# Minibinder design against MfpA

The target is the pentapeptide repeat protein MfpA from Pedobacter sp.

Target sequence: MNSNYVADKSFEKTDFRTIGLPSGEYEACRFTDCDFSECDFSNFSFTDCEFVDSNLSLVKLIYTGFRDVRFTCCKMMGLHFDQCNDFGLSFSFDKCVLDQSVFFRKKLKKIIFKNCQLK

Starting binder sequence: SENSIFPPEEQRRIALEAIRELIAEVEKEYGGDIEIIFPFAPGFPAEGIMNMARFLVRNYGSPEVEAILRKYEALLNQ

The two are predicted to dock like this:
Amino acid sequence: MNSNYVADKSFEKTDFRTIGLPSGEYEACRFTDCDFSECDFSNFSFTDCEFVDSNLSLVKLIYTGFRDVRFTCCKMMGLHFDQCNDFGLSFSFDKCVLDQSVFFRKKLKKIIFKNCQLK
Amino acid sequence: SENSIFPPEEQRRIALEAIRELIAEVEKEYGGDIEIIFPFAPGFPAEGIMNMARFLVRNYGSPEVEAILRKYEALLNQ
């Protein structure tokens, strides 16, 4: 098995641009003050995860799974959410910068953009 | 707050009306497969609300949705 399963972990103040987040499935994980900018999350799965004060700008999201994921105070510029895995897709954004991010015709049963910038 | 003839709170009321009408039209066209919620804090500026309206048109636009945005932008730029 070449993919990871990671549960109930907290990651803080980490520059993942240099070390990369290992490909896999993350459940009930919290990422605080982390830099993922330009990382490749293709085929990753995040369930019941939180991203706080983190930079996810220009992350690749091809078939990325998001189920019950919350983003708070995140810089999320230029993301292609229309490329995400549709299965169980659910997320919400609070105080995020989502400029140039794309949701083109993505069917989203319930999505909340609270205090976000969406230029 | 641009060249509008309306005071800021009236601009905000118009922007809220615009985004509500846009959401309703998008949700109608998608047969209820989409539900998008924009909670706005008290005093959130009309410009920010209209940026979210433009986001809807950019991602879910149709001739009818685009016409709604043009109507409200014209009103706010009076």
């Amino acid at each position: 098995m070449n993919s990871n399963y990671v549960a109930d972990k907290s990651f803080e103040k980490t520059d993942f641009r240099t070390i990369g987040l290992p490909s896999g499935e993350y459940e009930a994980c919290r990422f605080t003050d982390c830099d993922f900018s330009e990382c490749d999350f293709s085929n990753f799965s995040f369930t019941d995860c939180e991203f706080v004060d983190s930079n996810l700008s220009l992350v690749k999201l091809i078939y990325t799974g998001f189920r019950d994921v919350r983003f708070t105070c995140c810089k999320m510029m230029g993301l292609h959410f229309d490329q995400c895995n549709d299965f169980g897709l659910s997320f919400s954004f609070d105080k995020c910068v989502l400029d140039q991010s794309v949701f083109f015709r993505k069917k989203l049963k319930k999505i909340i953009f609270k205090n976000c910038q969406l230029k | 707050s641009e060249n509008s003839i309306f005071p800021p709170e009236e601009q905000r009321r118009i922007a809220l009306e615009a985004i509500r009408e846009l959401i309703a039209e998008v949700e109608k066209e998608y047969g209820g497969d989409i539900e998008i919620i924009f909670p706005f804090a008290p005093g959130f500026p009309a410009e920010g609300i209209m940026n979210m309206a433009r986001f809807l048109v950019r991602n879910y636009g149709s001739p009818e949705v685009e016409a709604i945005l043009r109507k409200y932008e014209a009103l706010l730029n009076q």

All structures and binding effects described here are predicted by computation, and none has been measured in a laboratory.

1. Y30L+F55Y greatly reduces predicted binding relative to the starting design, which remains the template (the best design so far). In the template, binder F55 on helix 2 rests against the target's hydrophobic F103, F113 and L118, while Y30 on helix 1 grazes target R105 and K107. The variant cannot be placed reliably on the target, and either mutation could be responsible.

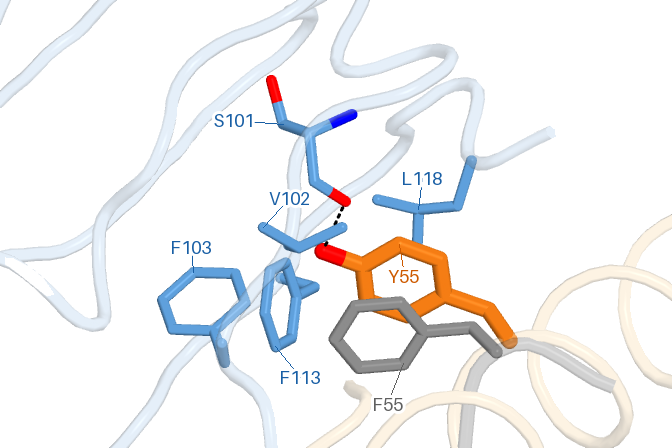
F55Y with target S101, V102, F103, F113 and L118, showing the old side chain in gray, the new one in orange and target residues in blue. The close-ups each come from a single predicted structure, whose polar contacts are dashed; the description keeps to bonds found in a majority of the models.

2. With D33G+R58D, predicted affinity decreases. Glycine removes the salt bridge between binder loop residue D33 and target K107, and aspartate at 58 loses the arginine's hydrogen bond to the backbone of target L118. Either polar link may matter, and the template keeps both.

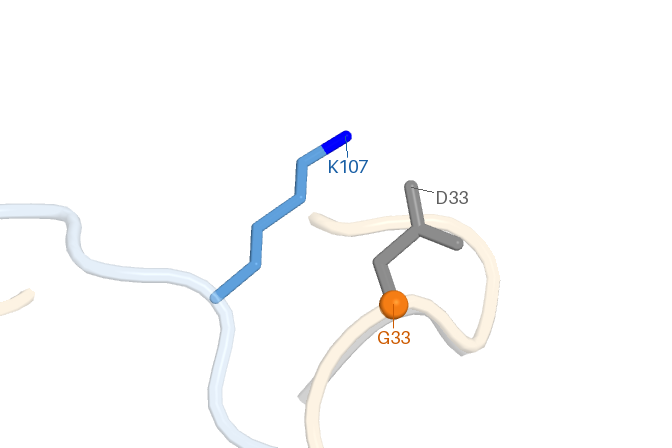
D33G beside target K107.

3. I36S has a strongly negative predicted effect and is dropped. The isoleucine, on the binder's strand, lies against target I111 and F113, whereas the serine variant has no dependable bound model. A small polar side chain probably cannot supply the hydrophobic packing this spot needs.

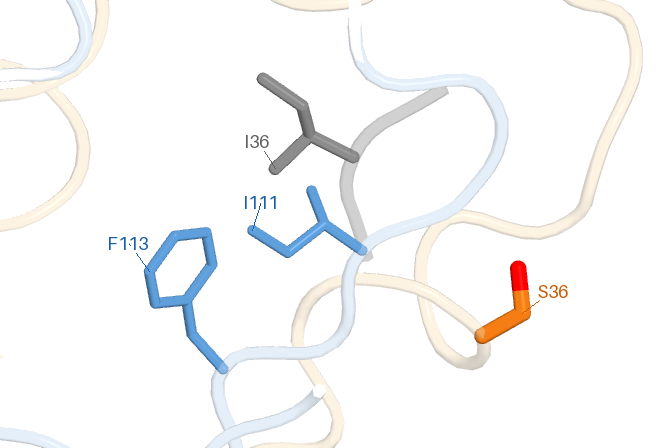
I36S laid onto the earlier design's pose, with target I111 and F113.

4. Predicted binding is improved by I34V+I37F, which becomes the template. Valine at 34 makes lighter contact with target K107, while phenylalanine at 37 retains the contacts with target K110 and I112. New backbone hydrogen bonds join binder D33 to target L108 and binder E35 to target K110. Fuller strand pairing may explain the gain, though neither mutation can be credited alone.

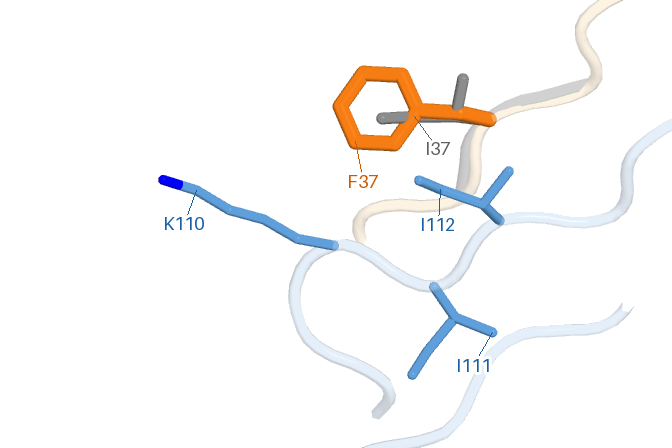
I37F with target K110, I111 and I112.

5. For P39Q+F55Y the predicted effect is negative, so the template stands. Glutamine at strand position 39 adds backbone hydrogen bonds to target F113 and N115. Tyrosine at 55 bonds to the backbone of target S101 but loses contact with target F113. The cost of a hydroxyl in this hydrophobic patch may outweigh the added pairing, but the step does not separate the two.

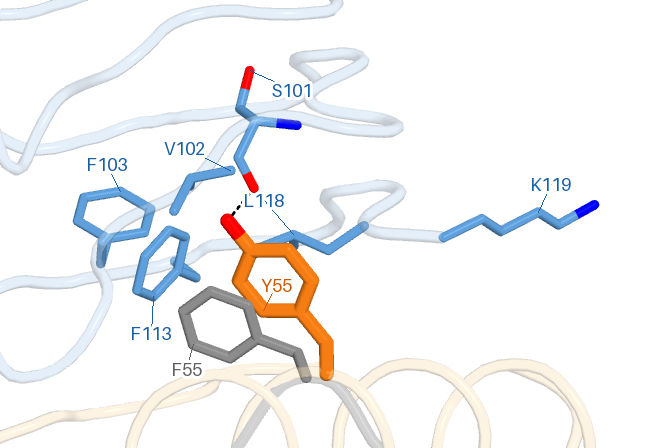
F55Y among target S101, V102, F103, F113, L118 and K119.

6. V34A+Y60F sharply decreases predicted affinity and is not kept. Alanine shortens a strand residue that only brushes target K106, K107 and L108. Phenylalanine lacks the hydroxyl through which binder Y60, on helix 2, bonds to the backbone of target K106. No trustworthy complex emerges, so the source of the loss is unclear.

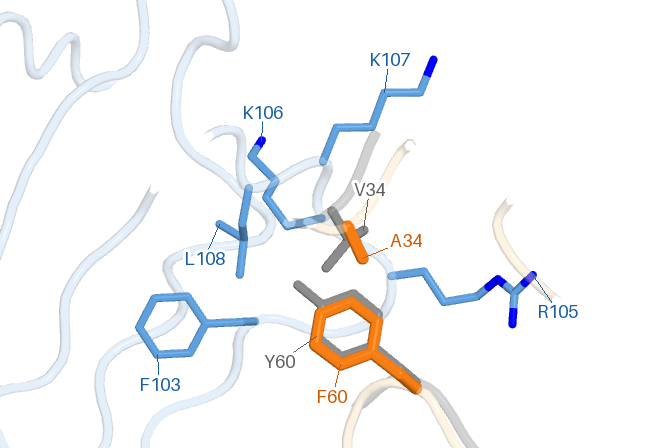
V34A+Y60F with target F103, R105, K106, K107 and L108.

7. P39E increases predicted affinity and enters the template. Like glutamine in step 5, glutamate forms backbone hydrogen bonds with target F113 and N115 while staying against target K114. Proline has no amide hydrogen to donate, so replacing it plausibly lets the strand pairing extend. The negative charge may also suit the nearby lysine, although no salt bridge is modelled.

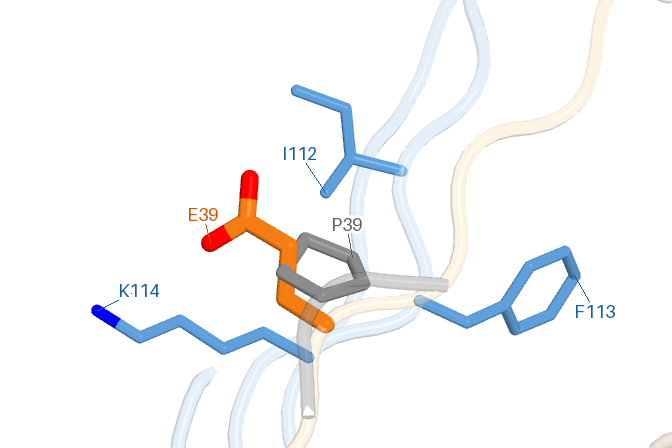
P39E alongside target I112, F113 and K114.

8. Predicted binding is much reduced with D33P+I36V, and neither mutation is retained. Proline at 33 gives up both the salt bridge to target K107 and the backbone hydrogen bond to target L108. Valine at 36 still meets target F113 and exchanges target I111 for L108. The lost loop contacts look the likelier cause.

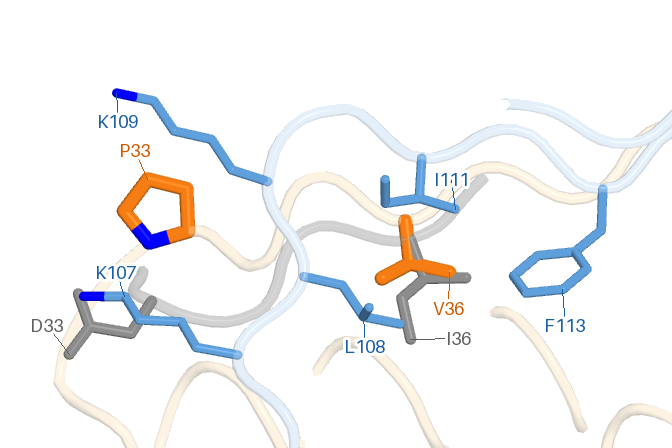
D33P+I36V with target K107, L108, K109, I111 and F113.

9. F37I+N51D has a positive predicted effect and gives the next template. Position 37 returns to isoleucine with the same target partners, which suggests that the aromatic ring was not essential in step 4. Position 51, on helix 2, only skims target L118 and K119 before and after. Aspartate might be attracted to that lysine, but the contacts do not clearly explain the gain.

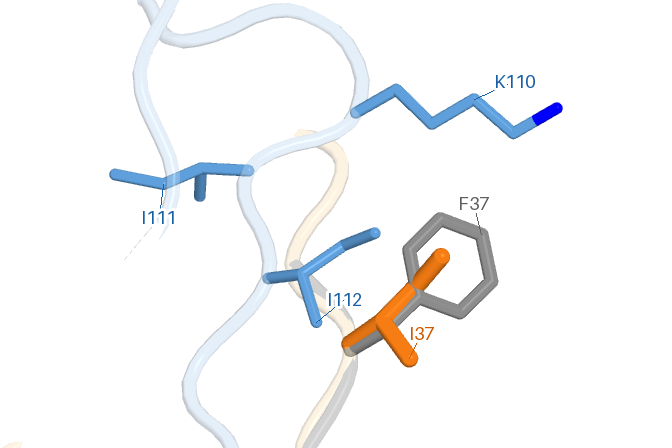
F37I with target K110, I111 and I112.

10. R13A+E17R leaves predicted binding essentially unchanged, and the template stays. Both positions lie on binder helix 1 and make no lasting contact with the target in either form, which probably explains why their charges matter little.

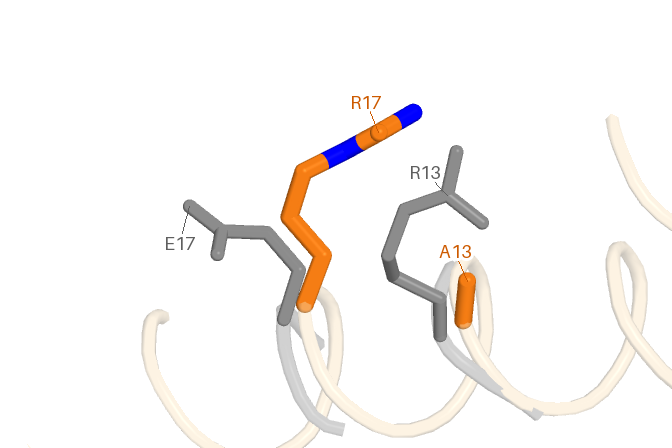
R13A+E17R, with no target residue close enough to be drawn.

11. Predicted affinity decreases with E39S+D51S, so the pair is discarded. Serine at 39 preserves the backbone bonds to target F113 and N115, and serine at 51 remains at the fringe of target L118 and K119. The contacts therefore show no cause. One possibility is that removing two negative charges weakens the general attraction to target K114 and K119.

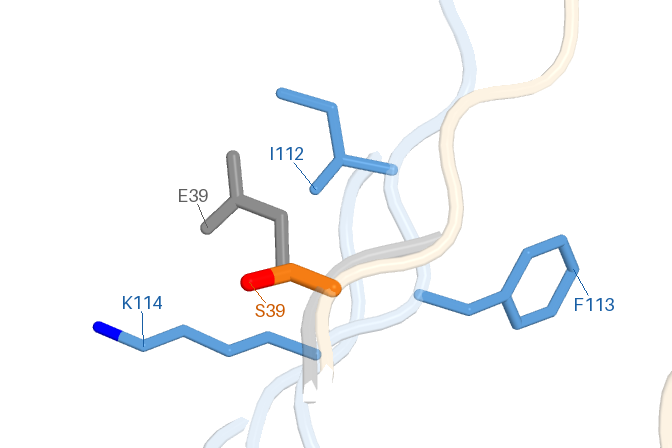
E39S alongside target I112, F113 and K114.

12. A41D+M52A improves predicted binding, and both mutations are carried forward. Binder loop residue 41 already bonds to target N115 through its backbone, and aspartate adds a side-chain hydrogen bond and close packing there. Alanine at 52, on helix 2, gives up most of methionine's contact with target Q117 and L118, while binder F38 now reaches target L118 and binder R58 bonds to the backbone of target K119. The gain could come from the new polar contact, from the room left by methionine, or from both.

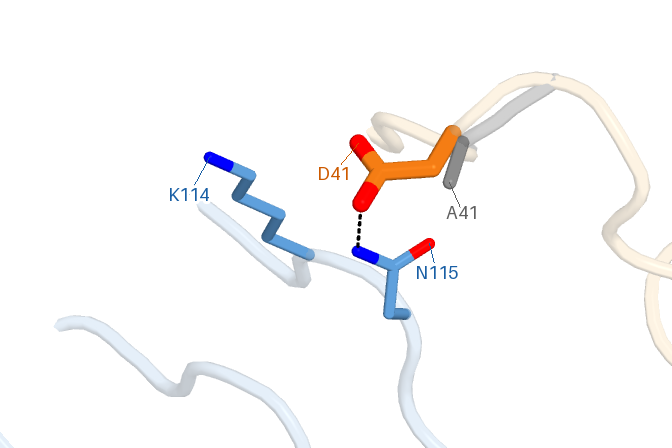
A41D next to target K114 and N115.

13. The predicted effect of R20D+Y60F is about neutral, leaving the template as it is. Position 20 on helix 1 does not engage the target. Phenylalanine at 60 loses the hydrogen bond to target K106 but lies against target R105 and L108. The hydroxyl seems dispensable here, so the loss in step 6 may reflect V34A, the combination or the earlier template.

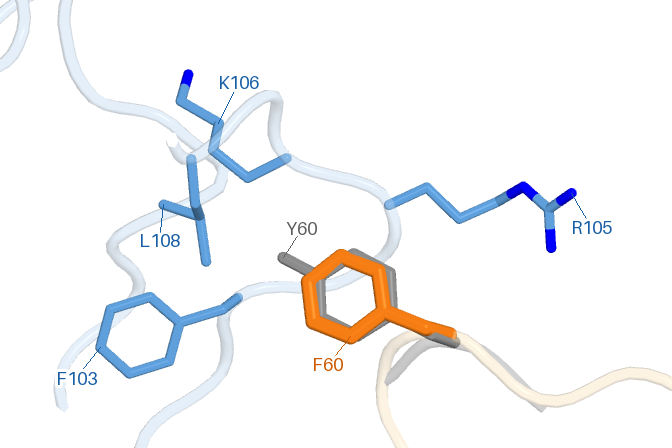
Y60F with target F103, R105, K106 and L108.

14. With Y30F+I36V, predicted affinity holds roughly level, and the pair is not adopted. Phenylalanine at 30 sits more closely against target R105, and valine at 36 keeps isoleucine's contacts with target L108 and F113. A smaller hydrophobic residue thus appears acceptable at 36, which points further toward D33P as the problem in step 8.

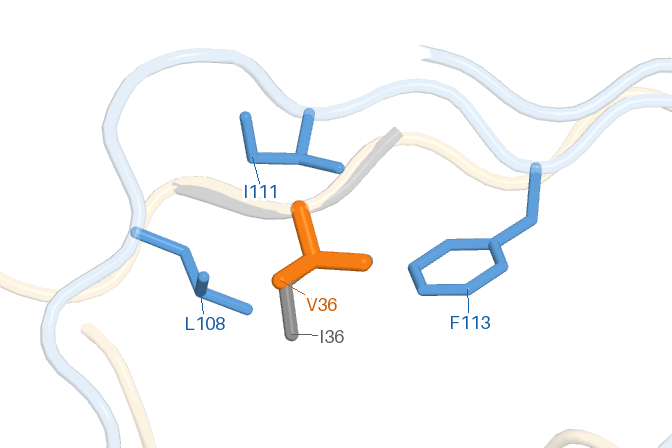
I36V with target L108, I111 and F113.

15. Y60A reduces predicted binding, so the template keeps its tyrosine. Alanine retains only a glancing contact with target R105 and loses target K106. Binder D33 and E35 also lose their backbone bonds to target L108. Taken with step 13, this suggests that a bulky ring at 60 both packs against the target and steadies the nearby strand pairing.

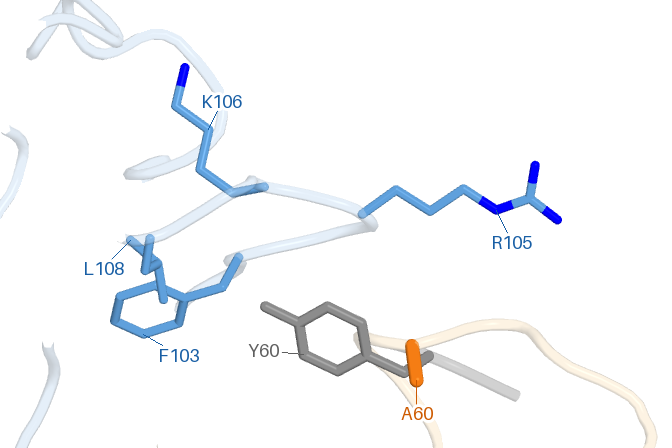
Y60A with target F103, R105, K106 and L108.

16. E35N+P42D makes little difference to predicted binding and is not taken up. Asparagine at strand position 35 maintains the backbone bonds to target L108, K110 and I111 and the packing against target K109 and K110. Binder loop position 42 has no persistent partner before or after. Position 35 seems to depend more on its backbone than on its charge.

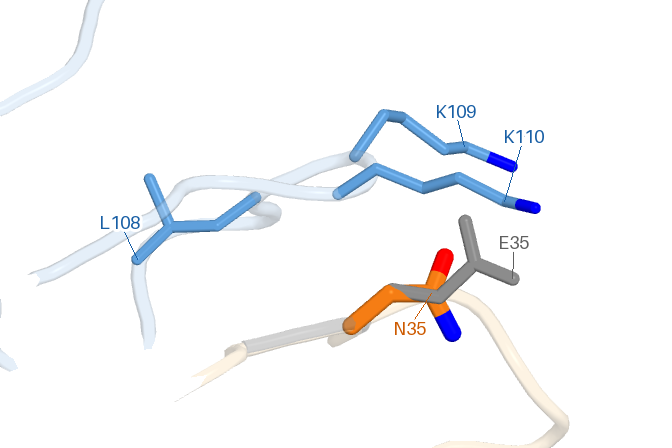
E35N beside target L108, K109 and K110.

17. After I37G, predicted binding is about unchanged, and the template is retained. Glycine loses the side-chain contact with target I112 but keeps the backbone hydrogen bonds to target I111 and F113. Those bonds appear to be this position's main contribution.

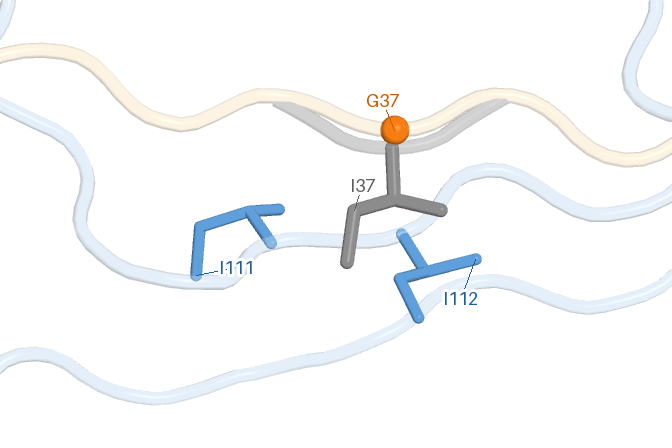
I37G with target I111 and I112.

The best design overall is the template from step 12. It carries I34V+P39E+A41D+N51D+M52A, has a confidently modelled interface, and shows greatly improved predicted binding over the start.

Final binder sequence: SENSIFPPEEQRRIALEAIRELIAEVEKEYGGDVEIIFEFDPGFPAEGIMDAARFLVRNYGSPEVEAILRKYEALLNQ

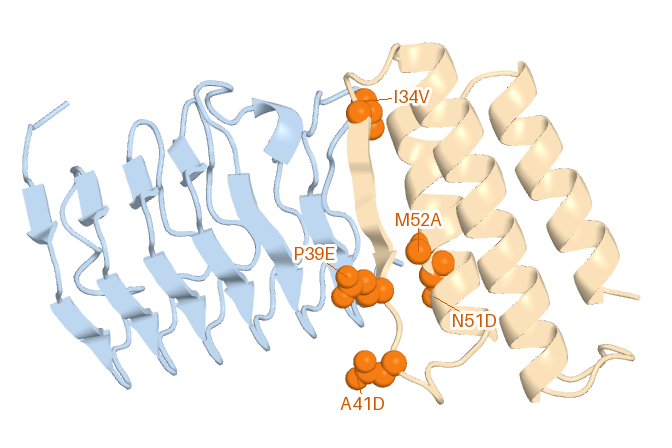
The whole final complex, with the target in pale blue, the binder in pale orange and side chains that differ from the start as orange spheres.

The predictions favor a binder that pairs its backbone with the target from L108 to N115, using binder positions 33, 35, 37 and 39. Side chains at 35 and 37 can vary, but proline is best avoided at 39 and probably at 33. Acidic residues appear to suit this lysine-rich surface: binder D33 forms a salt bridge with target K107, binder D41 bonds to target N115, and binder E39 and D51 lie near target lysines. Most of that evidence comes from paired mutations.

The predictions also favor hydrophobic side chains at binder 36, 38 and 55 against target F103, L108, F113 and L118, and an aromatic ring at binder 60 against target R105. Alanine suffices at binder 52, at least alongside D41. Binder R58 and N59 supply hydrogen bonds to the target backbone, although N59, like F38, is never varied. The changes to avoid are a small polar residue at 36, loss of the ring at 60 and, less certainly, tyrosine at 55, alanine at 34, glycine at 33 and aspartate at 58.